# Minibinder variants against thiamine diphosphokinase

The target was thiamine diphosphokinase from a Marinimicrobia bacterium.

Target sequence: MKSLFKSPIVILVNGLFPTSPAPLEILENAGTVICTDGAINKLEKLDLIPHIIIGDLDSKDIHIEFKGLIVRDTNQYNTDLEKALGWAVMNNVKRLTILGATGLREDMTLANHYILFDYYDKIEIKMITDYHTISCHKGKQSFHSSPGKNISLFVKDYDTTVSTINLKYSLNKSLLDPSSRAISNESLTDNFEVDSSGPILVFKDHLES

Starting binder: SEQEELIEKFKDAADVVEEKTGDEQEAALEAFLQLAKDNGFSDEQVKDLRELMKKSKDALHIFLYVVQIVLNR

Computed backbone of the complex, before any changes:
């Protein structure tokens, strides 16, 4: 299949628009920008043009003059982010970054984290905010880091066991609940490892430059 | 399909536009626009593609707009 994309691929959602250097640099250097319904207005203020717009497009704010690919998906069950992710998987996207998914409505912020649990095994995703790089995985994964970086872990299921390497508060086949008990851990070295029997969210402070 | 084959031709042409610089890029853009003319795009659509390339400086943009036009035929 011929690719509709040039890497790096970014999905911009209609939460809080990035203000810190890390997500802004990612947006500015993206090869492809996919914009969900509603996020278009924020890009216009920055003279940035998305390549693709995805959503149900019934929001009355359809950009009539948009000259790019429009993917209309009227499924009322899925959020616009889910529509964008599903479309990316169908088009063989292997890796992407989500920006603007947090920081405004708390219900949408929470929902967007649950969506990571739904897609971690279908496509490699980083959700990047002004403060964190957020990912979801199952099994063993190593992370680049540095001493002192804040690391928080969240699981979805009550039967998940977790082991860590190079975190200040180590876990060793420890049963971890969906709770606040694993926030504010700390990386000890330039890397750490998280091995989880079920899907786990990893919040990592942004790496320097 | 004929539609898929046409989209592939436009992708190949857009890749040349992306690859080239200066006068060679302008020649590649004119070849892209000629492919559009040869395949039933209106004068207004060709004008829109030219203006989009000028504004965005991004061959992926003009390719994706072509895909939109072709898929809505």
């Amino acid at each position: 299949m011929k690719s509709l994309f040039k890497s790096p691929i970014v999905i911009l959602v209609n939460g809080l628009f990035p203000t810190s250097p890390a997500p802004l640099e990612i947006l500015e250097n993206a090869g492809t920008v996919i914009c969900t319904d509603g996020a278009i207005n924020k890009l216009e203020k920055l003279d940035l043009i998305p390549h693709i717009i995805i959503g149900d497009l019934d929001s009355k704010d359809i950009h009539i003059e948009f000259k790019g690919l429009i993917v209309r998906d009227t499924n009322q069950y899925n959020t616009d982010l889910e529509k964008a992710l599903g479309w990316a998987v169908m088009n063989n996207v292997k890796r992407l970054t989500i920006l603007g998914a947090t920081g405004l409505r708390e219900d949408m912020t929470l929902a967007n984290h649950y969506i990571l649990f739904d897609y971690y095994d279908k496509i490699e995703i980083k959700m990047i905010t002004d403060y964190h790089t957020i990912s979801c995985h199952k099994g063993k994964q190593s992370f680049h880091s540095s001493p002192g970086k804040n690391i928080s872990l969240f699981v979805k299921d009550y039967d998940t066991t977790v082991s860590t390497i190079n975190l200040k508060y180590s876990l060793n086949k420890s049963l971890l609940d969906p709770s606040s008990r694993a926030i504010s851990n700390e990386s000890l070295t330039d890397n750490f490892e998280v091995d989880s029997s079920g899907p786990i969210l990893v919040f990592k402070d942004h790496l320097e430059s | 399909s004929e539609q898929e084959e046409l989209i592939e031709k436009f992708k190949d042409a857009a890749d040349v536009v992306e690859e080239k610089t200066g006068d060679e890029q302008e020649a590649a853009l004119e070849a892209f626009l000629q492919l559009a003319k040869d395949n039933g795009f209106s004068d207004e659509q060709v004008k829109d593609l030219r203006e989009l390339m000028k504004k965005s400086k991004d061959a992926l943009h003009i390719f994706l707009y072509v895909v939109q036009i072709v898929l809505n035929r």

Every structure and every effect on binding described here came from computation, not from experiment.

## 1. E8→F

Swapping E8→F in the binder's first helix left it about as likely to bind as the start, by the model. The glutamate had rested against target K2, whereas the phenylalanine only grazed target L4. Binder K11 shifted from target K2 to L4, and binder D15 formed a salt bridge with K2, but binder H61 lost its hydrogen bond to the target P50 backbone and binder L64 left target L4. Gains and losses may have cancelled, and the start remained the best design so far.

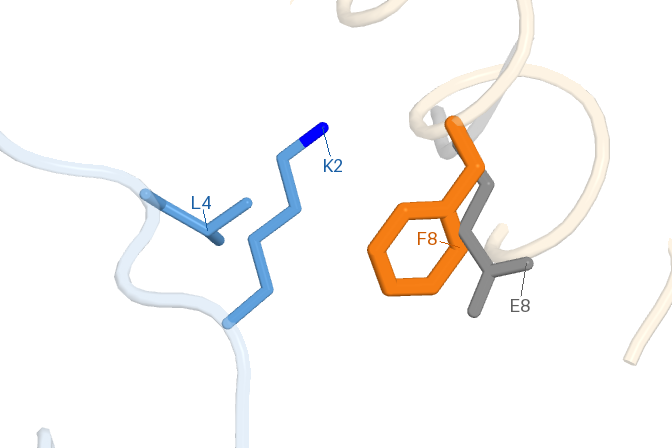
The E8→F swap near target K2 and L4, with the old side chain in gray, the new one in orange and target residues in blue. Each close-up shows one of several predicted models, with close polar atoms joined by dashes; the text goes by what most predictions agree on, which may be fewer bonds.

## 2. F63→L

The calculation strongly disfavored F63→L in helix 4. The ring had lain against target L4, and with leucine the binder could not be placed reliably. Leucine is also hydrophobic, so the ring's size or flat shape probably mattered. F63 stayed.

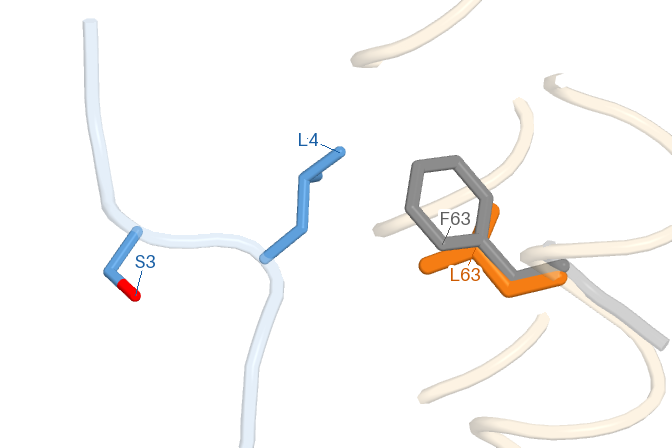
The F63→L swap beside target S3 and L4.

## 3. H61→I and Y65→M

A mutant combining H61→I and Y65→M, both in helix 4, was far less likely to bind, by the model, and was dropped. H61 had hydrogen-bonded to the backbone of target I49 and P50 while leaning on I49 and H51, and Y65 had covered target K67 and G68. No dependable complex emerged. An isoleucine side chain cannot form hydrogen bonds and methionine lacks a broad aromatic face, so either swap could have been responsible.

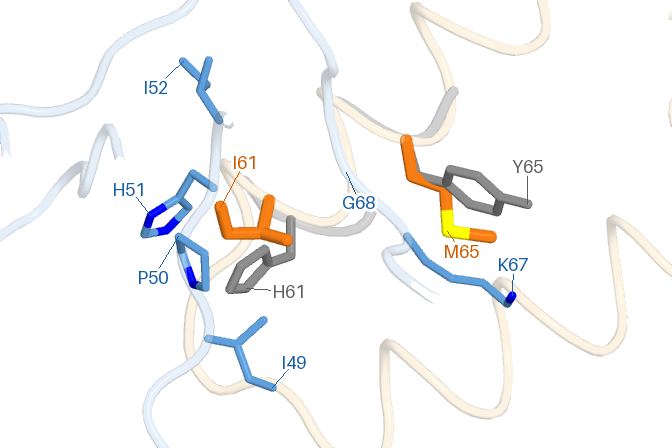
H61→I and Y65→M, overlaid on the earlier pose, with target I49 to I52, K67 and G68.

## 4. D48→Y

D48→Y, in helix 3, was heavily disfavored by the calculation and set aside. The aspartate had sat against target K67, and the mutant had no convincing docked arrangement. A small acidic group may suit the neighborhood of that lysine better than a bulky ring, although no salt bridge had been seen there.

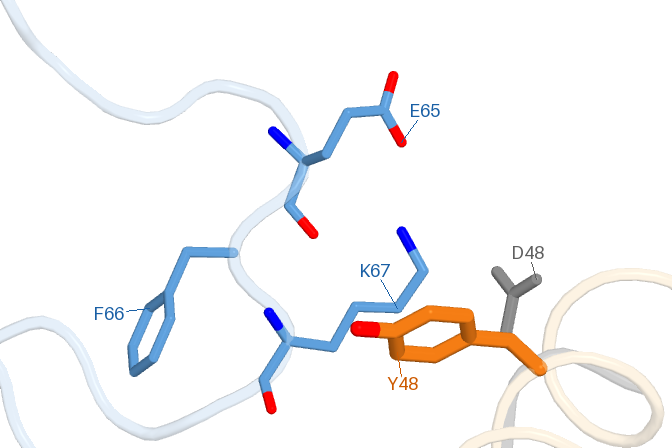
D48→Y, superimposed on the earlier pose, near target E65, F66 and K67.

## 5. K55→N

With K55→N, further along helix 3, the model made binding much less likely. The lysine had contacted target I49, presumably through the hydrocarbon part of its long side chain. A short, polar asparagine may be unable to do the same, but the mutant's placement was too uncertain to confirm that. K55 was retained.

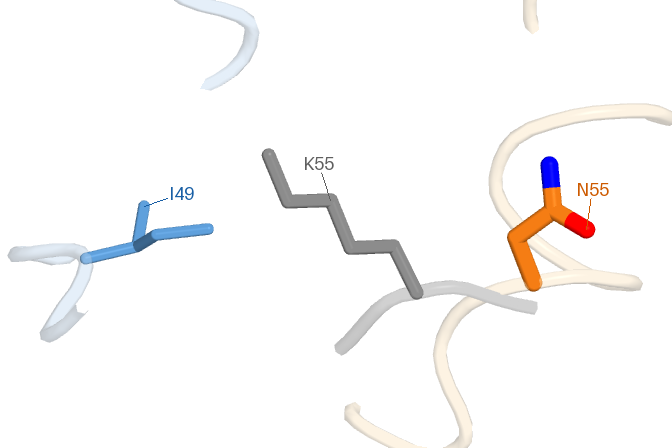
The K55→N swap next to target I49.

## 6. V17→I and Q68→N

Pairing V17→I in helix 1 with Q68→N in helix 4 made no appreciable difference to the calculation. Neither residue at position 17 engaged the target consistently. Like the glutamine, N68 lay against target L69 and I70 and hydrogen-bonded to the I70 backbone. It also touched target G68, while binder E8 lost target K2. The shorter amide seemed able to do the same job, but neither swap was carried forward.

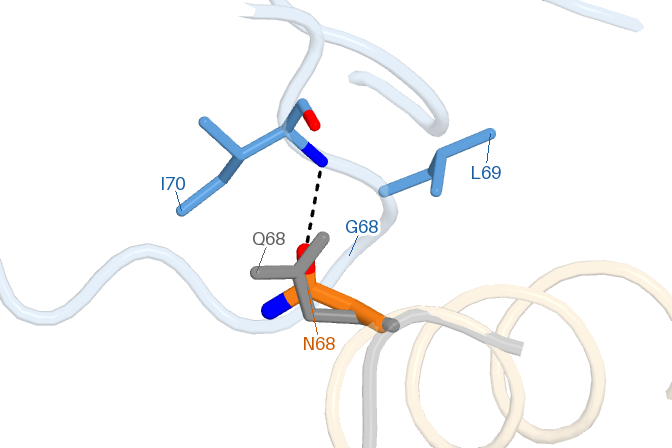
The Q68→N swap alongside target G68, L69 and I70.

## 7. L52→K and D58→P

By the model, L52→K in helix 3 together with D58→P in the following loop left the binder far less likely to bind. L52 had leaned on target K67, and D58 had hydrogen-bonded to target H51. The mutant gave no trustworthy pose and was discarded. Lysine would bring like charges together, and proline would remove the hydrogen bond and constrain the loop, but this mutant could not separate those effects.

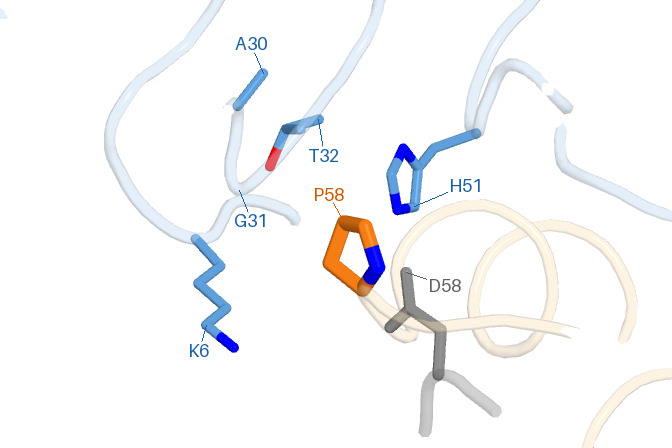
D58→P, laid onto the earlier pose, with target K6, A30, G31, T32 and H51.

## 8. D58→A

On its own, D58→A was sharply disfavored by the calculation. Alanine has no side-chain group to bond with target H51, and the binder again lacked a well-defined position. Since alanine imposes none of proline's backbone constraint, the result pointed to the carboxylate itself as important. The start was still the best design so far.

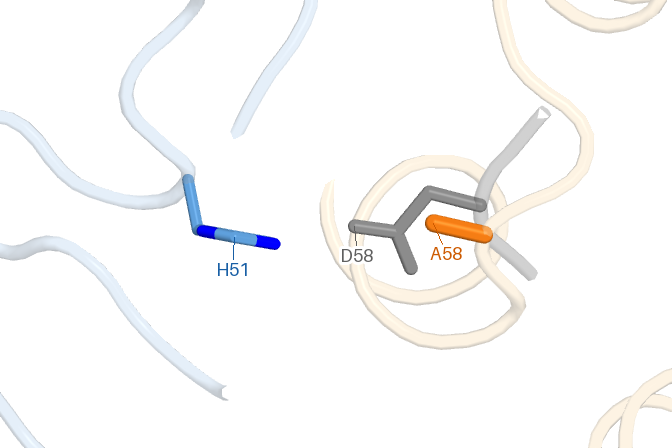
D58→A, overlaid on the earlier pose, beside target H51.

## 9. L60→N

The L60→N mutant, altered near the beginning of helix 4, was more likely to bind, by the model, and became the best design so far. Leucine had simply rested on target H51. Asparagine kept that contact, reached target K6, and hydrogen-bonded to target T32 and the G31 backbone. Elsewhere, binder E4 met target M1 and binder Q68 met target G68, while binder L64 lost target L4. The gain probably came from offering an amide to polar groups that leucine could not satisfy.

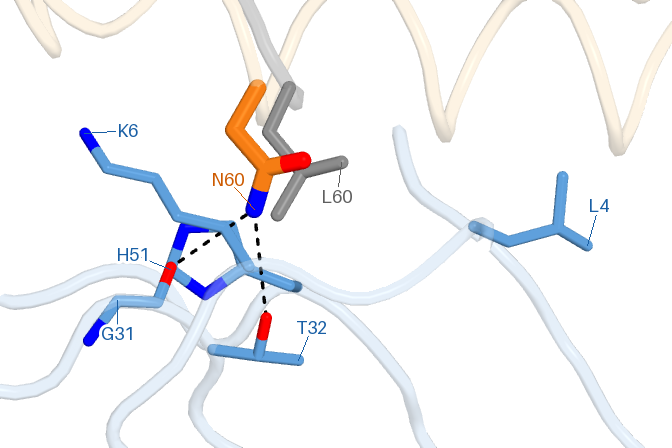
The L60→N swap among target L4, K6, G31, T32 and H51.

## 10. E4→A and D58→T

Adding E4→A in helix 1 and D58→T in the loop to the N60 design was strongly disfavored by the calculation, and neither swap was kept. A4 gave up the contact with target M1, and T58 only brushed target H51 where aspartate had made a hydrogen bond. A new contact between binder L64 and target F5 did not compensate. Given the D58→A result, the loop swap was the likelier cause, though E4→A may have contributed.

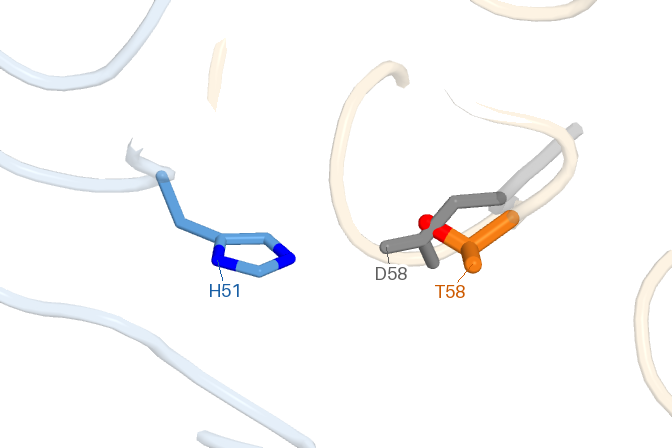
The D58→T swap next to target H51.

## 11. I7→P and D48→H

Binding became much less likely, by the model, when I7→P in helix 1 was combined with D48→H in helix 3. I7 had made only glancing contact with target M1 and L4, and D48 had adjoined target K67. The mutant could not be docked with confidence and was rejected. Proline may have disrupted the helix, while histidine, like tyrosine earlier, put a ring in place of the small acid at position 48.

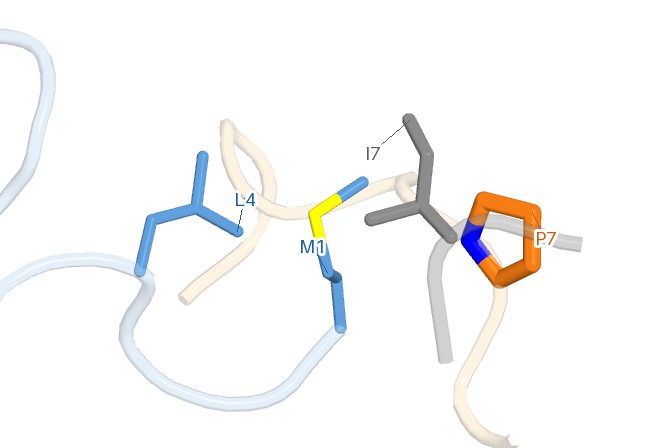
I7→P, superimposed on the earlier pose, near target M1 and L4.

## 12. K47→E

The calculation was essentially indifferent to K47→E in helix 3. Neither side chain made lasting contact with the target, which probably explains why a charge reversal was tolerated right beside binder D48. The best design so far kept its lysine.

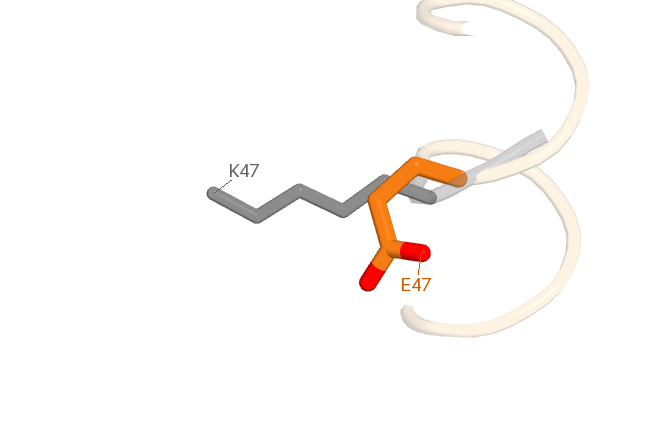
The K47→E swap, with no target residue close enough to be drawn.

## 13. L64→F and V66→A

Together, L64→F and V66→A in helix 4 were strongly favored by the calculation, giving a new best design so far. F64 preserved leucine's contacts with target H51, I52 and L69 and extended to target F5 and T32. Position 66 had no stable target contact before or after. Binder K11 gained target L4, binder V67 gained target L69, and binder D15 formed a salt bridge with target K2. Meanwhile binder E4, K55 and N60 lost contact with target M1, I49 and K6, respectively.

The larger ring plausibly filled a mostly hydrophobic patch more completely. An indirect contribution from A66 could not be excluded, because neither swap was tested alone.

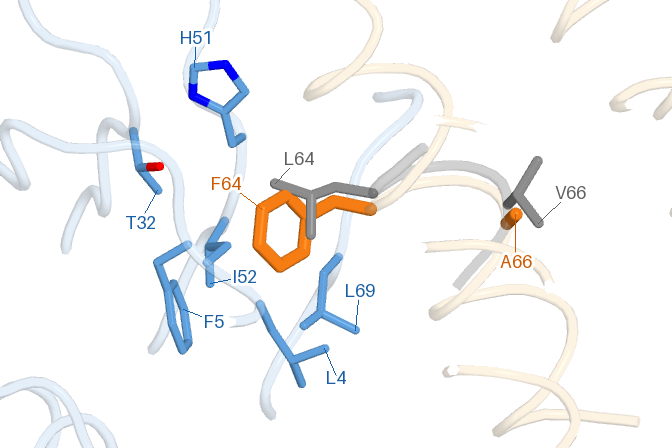
L64→F and V66→A with target L4, F5, T32, H51, I52 and L69.

## 14. E8→F and S56→T

The next mutant added E8→F in helix 1 and S56→T in helix 3, and was more likely to bind, by the model. Both swaps joined the best design so far. In this background E8 had only skimmed target M1, whereas F8 settled against target K2 and L4. T56 lightly touched target I49, where serine had had no consistent partner.

E8→F had been neutral in the starting design, where the ring made little contact. The intervening swaps may have let it sit more snugly, or T56 may have supplied the benefit.

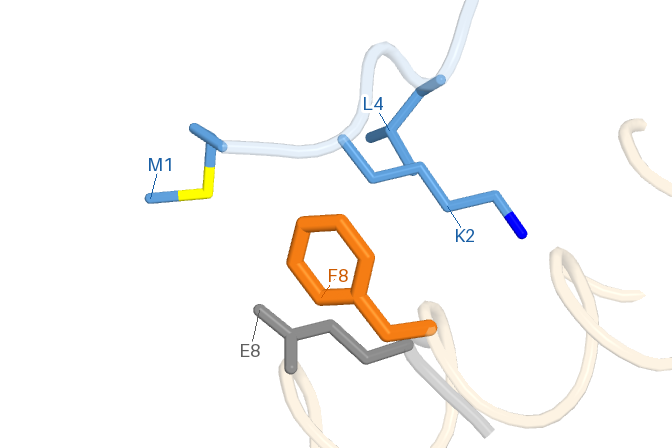
The E8→F swap near target M1, K2 and L4.

## 15. N60→V and Y65→I

The helix 4 pair N60→V and Y65→I was disfavored by a wide margin in the calculation and was not adopted. N60 had hydrogen-bonded to target T32 and the G31 backbone, and Y65 had lain across target K67 and G68. No reliable binding mode was found. Valine cannot replace the amide's hydrogen bonds, isoleucine lacks the ring, and both are β-branched, which can fit awkwardly in a helix. Any of these could have mattered.

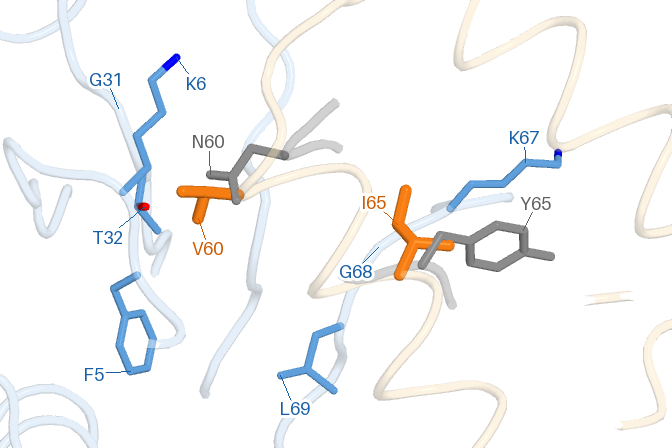
N60→V and Y65→I, laid onto the earlier pose, with target F5, K6, G31, T32 and K67 to L69.

## 16. E24→A

E24→A, in helix 2, left the modelled likelihood of binding about where it had been. Neither residue held a contact with the target, so the lost charge apparently mattered little. The swap was not retained.

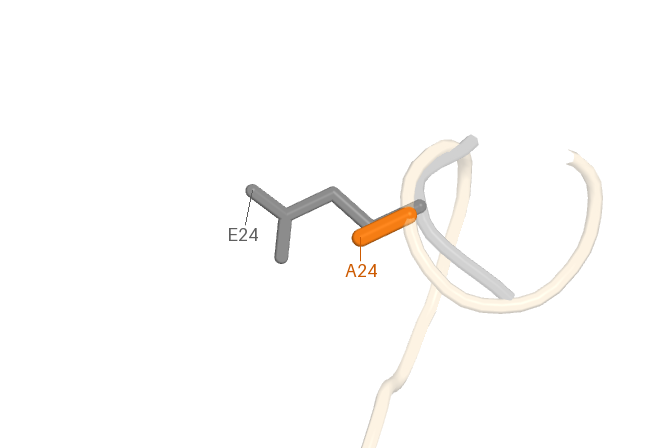
The E24→A swap, with no target residue near enough to be shown.

## The best design and what the target favored

The best design overall was mutant 14, carrying E8→F, S56→T, L60→N, L64→F and V66→A. By the model it was far more likely to bind than the start, and its interface was confidently predicted.

Final binder: SEQEELIFKFKDAADVVEEKTGDEQEAALEAFLQLAKDNGFSDEQVKDLRELMKKTKDANHIFFYAVQIVLNR

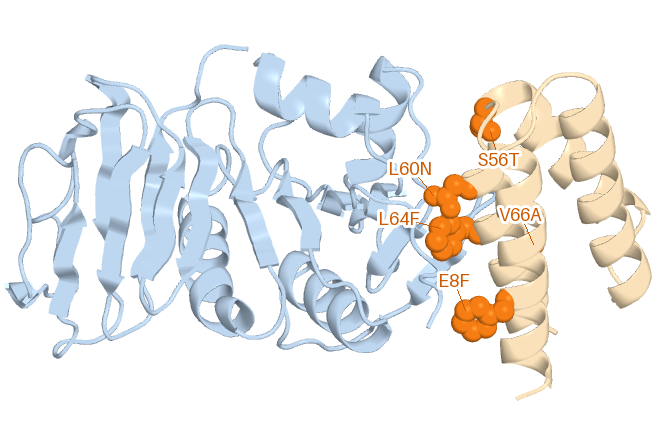
The whole final complex, with the target in pale blue, the binder in pale orange and side chains that differ from the start as orange spheres.

The predictions favored an interface built around binder helix 4, with aromatic side chains facing the target's hydrophobic residues: F63 against target L4, and F64, introduced alongside A66, against target F5, I52 and L69. Polar groups flanked them. An amide at binder position 60 bonded to target G31 and T32, H61 engaged target I49 and H51, and either glutamine or asparagine at 68 reached the target I70 backbone.

Around that center, the calculation preferred aspartate at binder position 58 for target H51, aspartate at 48 beside target K67, and a long lysine at 55 near target I49. Helix 1 covered the target's N-terminal stretch, with F8 against target K2 and L4, acidic D12 and D15 paired with target K2, and E18 with target K6.

The predictions argued against shrinking binder F63 or K55, removing the D58 carboxylate, or putting a ring at position 48. Replacing binder L52, H61 or Y65, or placing proline in helix 1, also looked risky, though that evidence came only from paired swaps. Swaps at binder positions 24 and 47, which lacked steady target contacts, were tolerated but brought no predicted gain.